# Antibody Substitutions Against a GIY-YIG Domain Protein

The target is a bacterial GIY-YIG domain-containing protein.

Target sequence: MAYSVYILKSKIDGNLYIGQTENISRRLEAHFEGHVKSTKNRRPLTLVHIEHFDSRSEAMRREKEIKRISSKDFKRRLRKRSFG

Starting antibody Fv, numbered sequentially along each chain: VH: EVQLVESGGGLVQPGGSLRLSCAASGFTFSDTWMHWVRQAPGKGLEWVARIDPDDGDTRYADSVKGRFTISADTSKNTAYLQMNSLRAEDTAVYYCARGFGKVDQAYGIFPYWGQGTLVTVSS VL: DIQMTQSPSSLSASVGDRVTITCRASQDISDDPLNYLAWYQQKPGKAPKLLIYWASLLRSGVPSRFSGSGSGTDFTLTISSLQPEDFATYYCQQSLSSPYTFGQGTKVEIK

This is the structural model for those sequences.
């Protein structure tokens, strides 16, 4: 699996961060360590979702799709478990 | 660069006391939990204690409860392990370690370790 | 407390071999979507080094010949093609709750 879409939830503001990456561990570790400007001041973070894709175009499409979904609707879907 | 440096190890008699220090640099000290993990000669790893420097919350392994106290001084970026009533079975290399920063699912994962300091409890 | 049991205690293998180490937790250490299992490598006289966390995520900078799998109570570390620098002792560790317990270790020796 070469590409991932992931969702972090901020414990500070309760809102989501949706990202796409070709190196999930490097990207998550950057978030954890405060090296991603958009999430640095929103930590602590919780990983609530991860999906893996074979192509970048699929991952990018999925990322955009998730960003259009309201936080409430997406939280309801996450409670039912989501699979890629 | 994240660095953790332990100090304070040495030879001590049973029943004695010793204080270990873990000097931290290269990260925001209050962003992560600090842990002590020990390894007896020729044996495996045993988690000992942890502290959240942000609020002072602590947890201990049963083998050390009541005898060891973990603490932190955020002004010095240093964690401590006060060891009292030492026993021969406390003989080990003591490592300090830290978790990943500010992710509740990752505080118990140890990406960074110090070099260790040896404590020998012997007559 | 959660006990972690590794198998085997030791093994010998040749460079290029596929090596598999297993780890069993005394209770479920999964909490969807995560599996709270880490793997460490330790060489003599050195501190442990994190290889894998959450059962399958390779720590950045660790060679891709290392992989992890499993869920629930049963987990596996695989080295797809053993290299001379891989002889070491390997530990699994549950990261779900304190006390954060380790397996007893698996010593890997290169023939």
């Amino acid at each position: 699996m070469a590409y991932s879409v992931y969702i972090l939830k901020s414990k500070i503001d309760g809102n989501l961060y949706i990202g796409q990456t070709e190196n999930i561990s490097r990207r998550l570790e950057a978030h954890f360590e405060g090296h991603v400007k958009s999430t640095k001041n929103r930590r602590p973070l919780t990983l609530v979702h991860i999906e893996h894709f074979d192509s970048r175009s699929e991952a990018m499409r999925r990322e955009k799709e998730i960003k259009r979904i309201s936080s409430k609707d997406f939280k309801r879907r996450l409670r039912k478990r989501s699979f890629g | 660069e994240v660095q953790l440096v332990e100090s304070g190890g040495g030879l001590v008699q049973p029943g004695g006391s010793l204080r270990l220090s873990c000097a931290a640099s290269g990260f925001t000290f209050s962003d992560t939990w600090m842990h002590w993990v020990r390894q007896a000669p020729g044996k495996g790893l045993e988690w000992v204690a942890r502290i959240d420097p942000d609020d002072g919350d602590t947890r201990y392994a049963d083998s050390v409860k009541g005898r060891f106290t973990i603490s932190a001084d955020t002004s010095k970026n240093t964690a401590y392990l006060q060891m009292n009533s030492l026993r021969a079975e406390d003989t080990a290399v003591y490592y300090c370690a830290r978790g990943f920063g500010k992710v509740d699912q990752a505080y118990g994962i140890f990406p960074y370790w110090g070099q260790g300091t040896l404590v020998t409890v012997s007559s | 407390d959660i006990q972690m049991t590794q198998s085997p205690s030791s093994l010998s293998a040749s460079v290029g071999d596929r090596v598999t180490i297993t780890c069993r937790a005394s209770q479920d250490i999964s909490d969807d979507p995560l599996n709270y299992l880490a793997w460490y490598q330790q060489k003599p006289g050195k501190a442990p080094k994190l290889l894998i966390y959450w059962a399958s995520l390779l720590r950045s900078g660790v060679p891709s010949r290392f992989s992890g799998s499993g869920s629930g109570t049963d987990f596996t570390l695989t080295i797809s093609s053993l290299q001379p620098e891989d002889f070491a002792t390997y530990y699994c560790q549950q990261s779900l709750s304190s006390p954060y317990t380790f397996g007893q270790g698996t010593k890997v020796e290169i023939k």

Every structure here, and every gain, loss or neutral effect, is a computational estimate rather than a measurement.

## Round 1: L:Y53→S

The framework substitution L:Y53→S makes the modelled interaction much weaker and is discarded. (H: and L: mark the antibody's heavy and light chains; target residues have no prefix.) The tyrosine hydrogen-bonds to helical E29 and rests against it. Serine keeps a hydroxyl but probably lacks the reach, and the variant cannot be placed reliably.

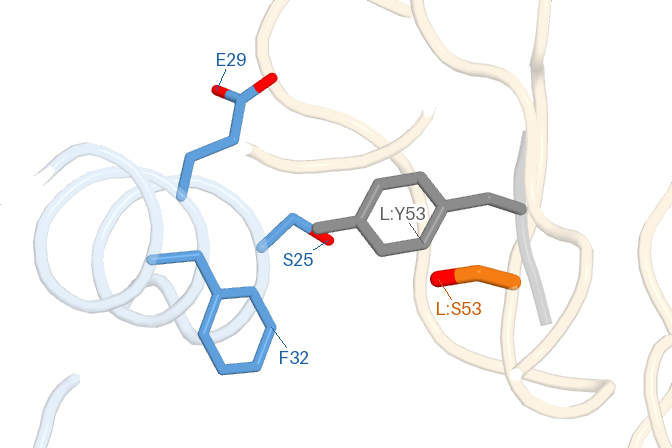
L:Y53→S near S25, E29 and F32, with the old side chain gray, the new one orange and target residues blue. Only one of the repeated predictions is pictured each time, with dashes for its possible hydrogen bonds; the description keeps to bonds found in a majority of the models.

## Round 2: H:A106→G / L:D32→Y

The calculation is indifferent to H:A106→G / L:D32→Y, so the parent sequence, the best design so far, stays. Neither residue at H:106 in CDR-H3 makes steady contact. In CDR-L1, the aspartate only grazes R81, whereas tyrosine lies against it, adds a backbone hydrogen bond to it and hydrogen-bonds to H49. L:P33 also meets L47, yet these additions bring no net benefit.

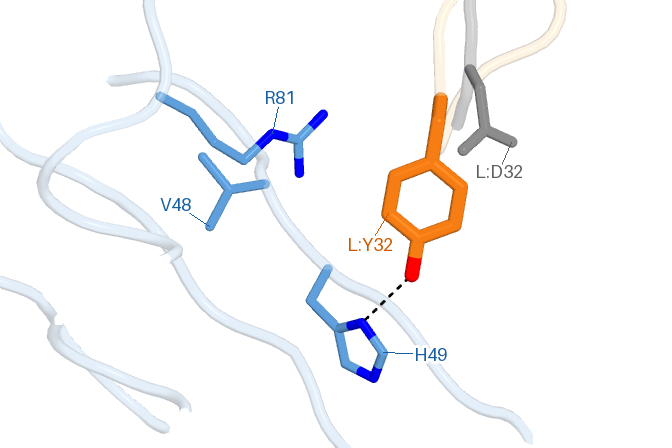
L:D32→Y with V48, H49 and R81.

## Round 3: L:S60→H

L:S60→H in CDR-L2 is about level by the score and is not kept. Both residues lean on R26 and hydrogen-bond to E29, histidine through its backbone, which may explain the tie.

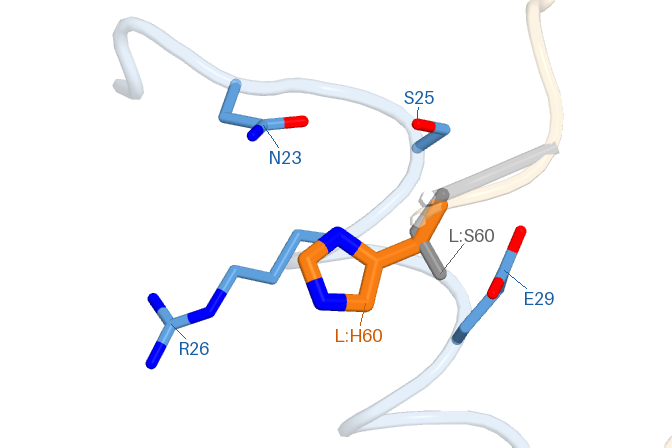
L:S60→H beside N23, S25, R26 and E29.

## Round 4: H:F100→Q / L:L34→Y

The pair H:F100→Q / L:L34→Y is strongly disfavored by the calculation and is dropped. In the parent sequence, H:F100 of CDR-H3 covers E29 and F32, while L:L34 of CDR-L1 brushes L47. The variant has no dependable binding geometry. Losing the aromatic ring, crowding L47 with tyrosine, or both could be responsible.

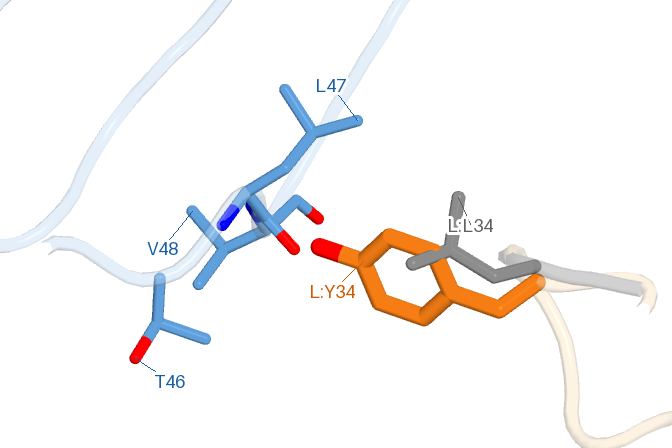
L:L34→Y near T46, L47 and V48, with the variant overlaid on the parent's pose.

## Round 5: H:Y112→T

H:Y112→T is expected to hurt and is set aside. This CDR-H3 tyrosine only skims E33, and threonine makes no lasting contact. So marginal a contact hardly explains the loss; the ring may help support the loop.

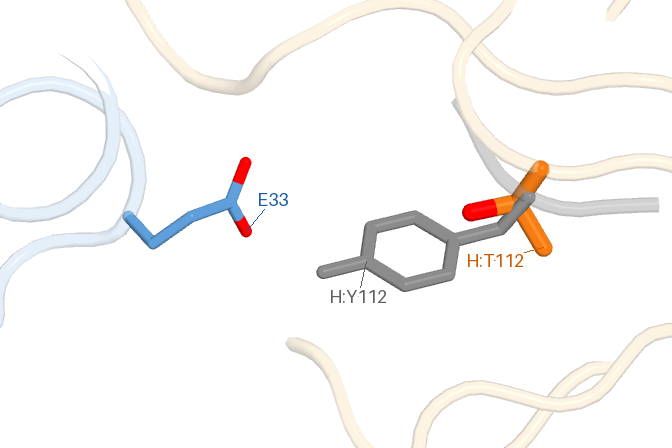
H:Y112→T next to E33.

## Round 6: H:D104→N / H:Q105→N

With H:D104→N / H:Q105→N in CDR-H3, the modelled interaction gets stronger, and both substitutions enter the parent sequence. H:D104 touches K11 and forms a salt bridge with it. Neutral H:N104 instead pairs backbones with L45, hydrogen-bonds to T46 and contacts F83. H:N105 keeps glutamine's contacts with T46 and L47, including the bond to the L47 backbone, and adds F83.

Hydrogen bonding along this target strand may be worth more than the salt bridge, although neither substitution is tested alone.

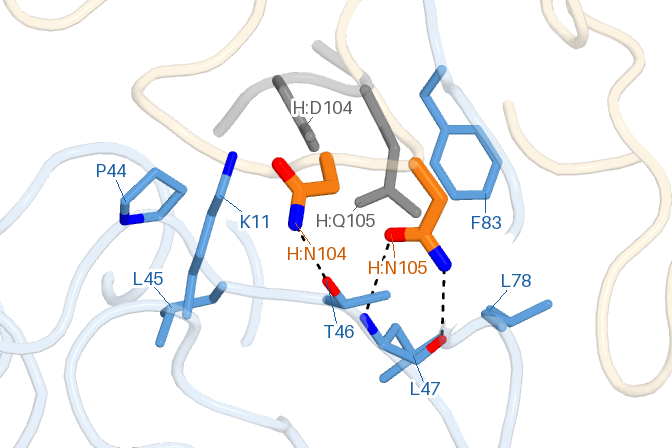
H:D104→N / H:Q105→N among K11, L45, T46, L47 and F83.

## Round 7: H:R98→Y / L:Y36→V

H:R98→Y / L:Y36→V is far inferior by the score and is rejected. CDR-H3 loses the salt bridge from H:R98 to E33, CDR-L1 loses the contact of L:Y36 with F83, and neither replacement engages the target steadily. H:G101 also gives up its backbone bond to E33. A new bond from H:Y112 to E33 apparently cannot make up for the missing charge and aromatic surface.

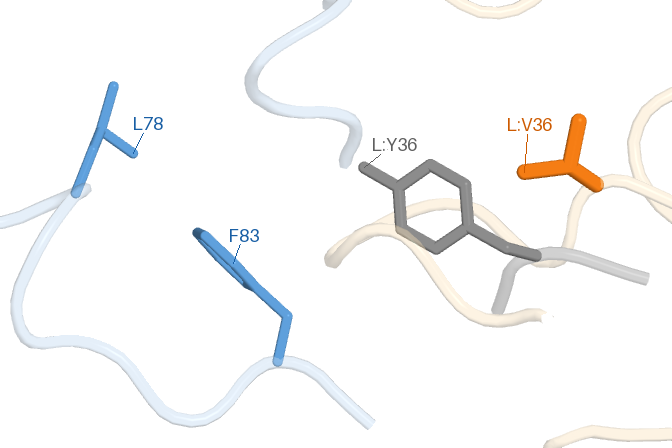
L:Y36→V with L78 and F83.

## Round 8: H:R59→S / H:K102→L

The modelled interaction is essentially unchanged by H:R59→S / H:K102→L, and the parent sequence stands. Serine removes a glancing CDR-H2 contact with G84. In CDR-H3, leucine retains lysine's contact with R43 and backbone pairing with L45, but leaves P44.

Elsewhere, H:V103 reaches L45, H:A106 reaches F32 and L:D32 forms a salt bridge with R81, while H:G101 loses its bond to E33. The positive charge at H:102 seems dispensable.

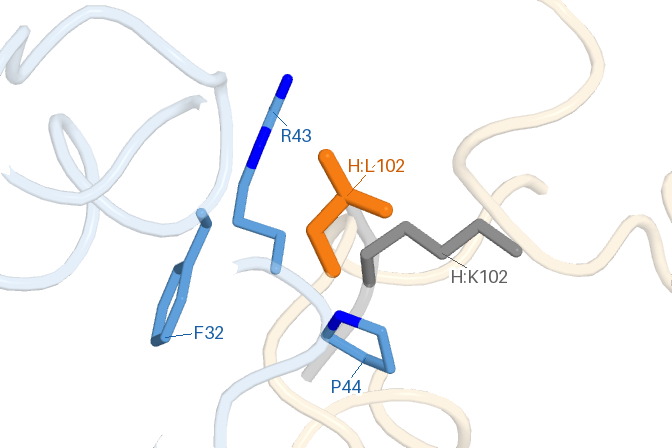
H:K102→L near F32, R43 and P44.

## Round 9: H:F100→V / L:Y100→W

H:F100→V / L:Y100→W is expected to hurt badly, so neither is retained. Valine still touches F32 but, unlike phenylalanine, misses E29. In CDR-L3, tryptophan loses tyrosine's hydrogen bond to the G84 backbone. The H:G101 bond to E33 and the packing of L:Y53 against E29 also disappear. As in round 4, H:100 may need a ring to span the helix, but the second substitution clouds that inference.

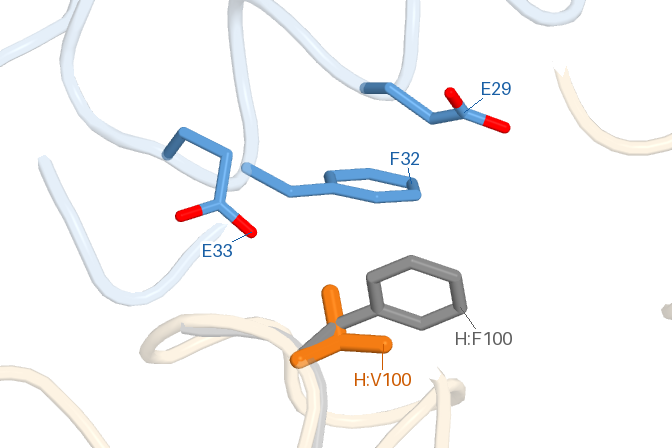
H:F100→V beside E29, F32 and E33.

## Round 10: L:R59→D

The calculation heavily disfavors L:R59→D in CDR-L2, and arginine stays. It forms a salt bridge with E29 in the starting design, though it only brushes S25 and E29 in the current parent. Aspartate yields no trustworthy placement, plausibly because its negative charge repels E29.

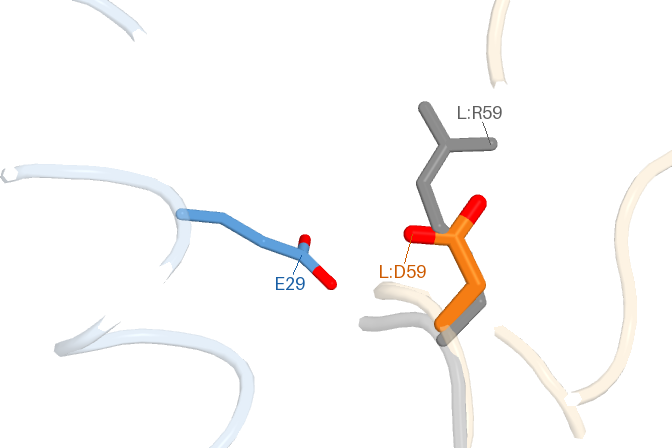
L:R59→D near E29, with the variant superimposed on the parent's pose.

## Round 11: H:F100→Y / H:K102→M

H:F100→Y / H:K102→M is superior by the score and becomes the parent sequence. Tyrosine preserves the aromatic contact with E29 and F32. Methionine keeps R43 and the L45 backbone pairing, and trades P44 for H31, F32, G34 and K40. A flexible, uncharged chain may suit this partly aromatic, partly basic patch better than lysine or branched leucine, though tyrosine could share the credit.

Meanwhile, H:G101 moves its backbone bond from E33 to the F32 backbone, H:D31 settles against R43, H:W33 meets F83, and H:N105 leaves T46.

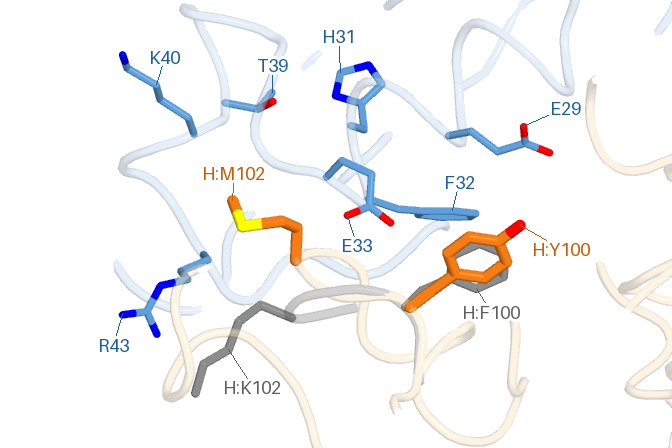
H:F100→Y / H:K102→M among E29, H31, F32, K40 and R43.

## Round 12: L:D31→Q

L:D31→Q in CDR-L1 is expected to help and is carried forward. Aspartate forms salt bridges with R79 and R81, whereas glutamine merely grazes F83. However, H:N104 gains a hydrogen bond to the F83 backbone, and L:L96 comes against F83. H:W33 withdraws from F83 and G84, and H:D31 loses its packing against R43. Releasing the salt bridges may let the target's tail settle more favorably.

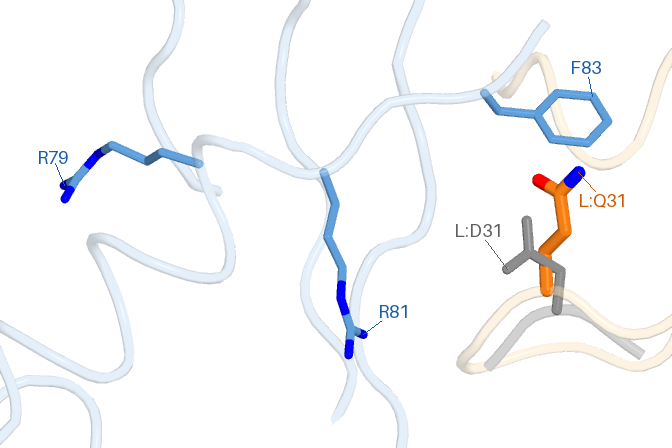
L:D31→Q with R79, R81 and F83.

## Round 13: L:L57→R / L:S95→T

After L:L57→R / L:S95→T, the modelled interaction gets far weaker, and the pair is discarded. L:L57 in CDR-L2 lightly touches I24, S25 and L28; arginine holds no steady contact, nor does either residue at L:95 in CDR-L3. The antibody shifts, separating H:V103 from L8 and L:P33 from H49, and breaking a bond from L:S60 to E29. A bulky charge near a largely nonpolar helix patch could be the cause, but threonine cannot be excluded.

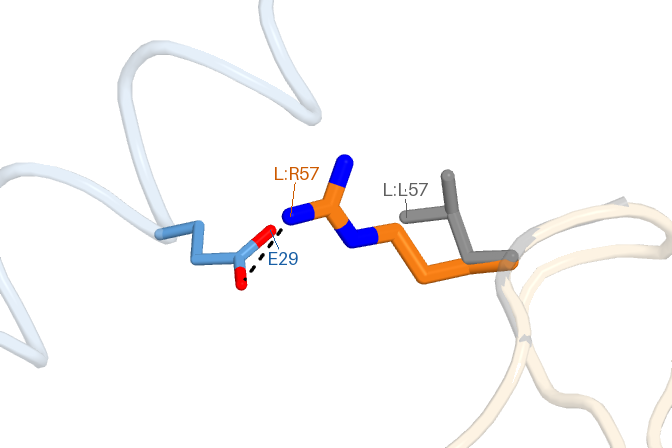
L:L57→R near E29, with the parent antibody overlaid on the new pose.

## Round 14: L:P33→I

L:P33→I in CDR-L1 is inferior by the score, so proline remains. Proline lies along L47, V48, H49 and I50, while isoleucine misses I50. L:W54 leaves L28, and hydrogen bonds from H:N104 to F83 and from L:S60 to E29 are lost. In exchange, H:W33 and L:Y100 engage G84, and H:N104 rests against T46. Proline's rigidity may hold the loop in a shape that fits the strand.

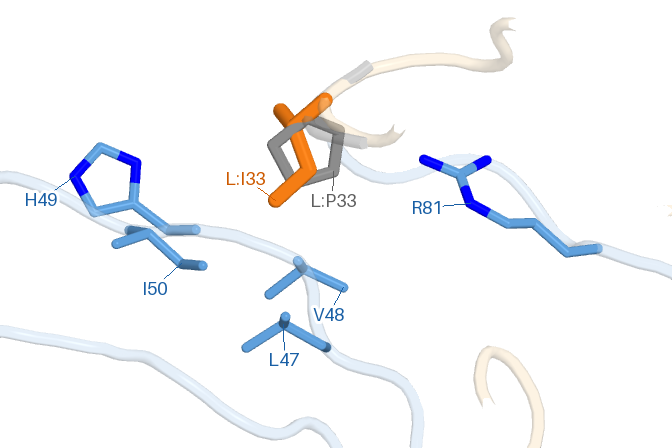
L:P33→I alongside L47, V48, H49, I50 and R81.

## Round 15: H:A106→M

H:A106→M is sharply disfavored by the calculation and is not adopted. This CDR-H3 alanine now sits against F32, and the methionine variant cannot be positioned with confidence. Since glycine is tolerated in the round 2 pair, limited space is a likely explanation.

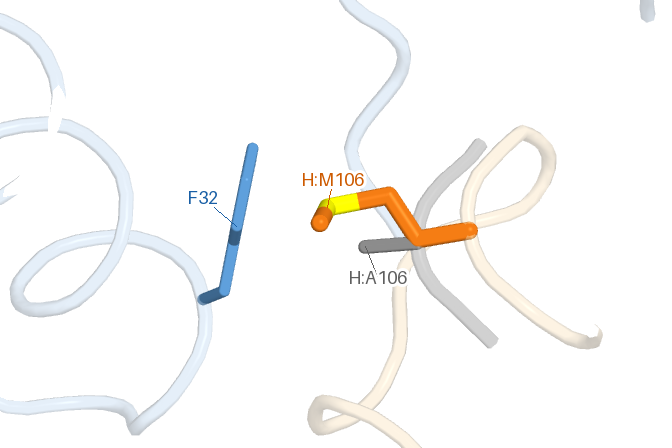
H:A106→M beside F32.

## What this target wants from a binder

The best design comes from round 12 and is far superior to the start by the score. It carries H:F100→Y / H:K102→M / H:D104→N / H:Q105→N / L:D31→Q, and its interface is predicted with confidence.

Final sequence: VH: EVQLVESGGGLVQPGGSLRLSCAASGFTFSDTWMHWVRQAPGKGLEWVARIDPDDGDTRYADSVKGRFTISADTSKNTAYLQMNSLRAEDTAVYYCARGYGMVNNAYGIFPYWGQGTLVTVSS VL: DIQMTQSPSSLSASVGDRVTITCRASQDISQDPLNYLAWYQQKPGKAPKLLIYWASLLRSGVPSRFSGSGSGTDFTLTISSLQPEDFATYYCQQSLSSPYTFGQGTKVEIK

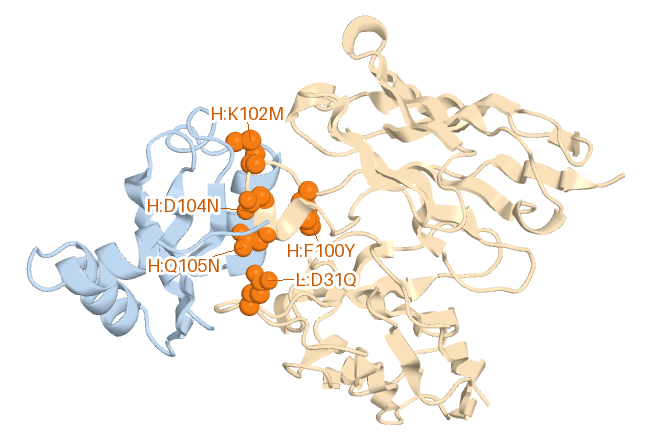
The final complex, with the target pale blue, the antibody pale orange and side chains that differ from the start as orange spheres.

On the helix bearing E29, F32 and E33, the predictions favor aromatic cover from H:Y100, L:Y53 and L:W54, with nonpolar H:M102, H:V103 and small H:A106 around F32. Complementary charges flank this core: H:R98 pairs with E33, and H:D31 with R43.

Along the L45–I50 strand, they favor short, neutral hydrogen-bonding residues at H:104 and H:105, and proline at L:33. At the tail, neutral L:Q31 is preferred to aspartate, with H:N104, L:Y36 and L:L96 gathered around F83.

The calculations argue against shrinking L:Y53 or H:Y112, placing an acid at L:59, or adding bulk at H:106. Paired substitutions suggest, less certainly, keeping the ring at H:100, preserving H:R98 and L:Y36, and avoiding arginine at L:57.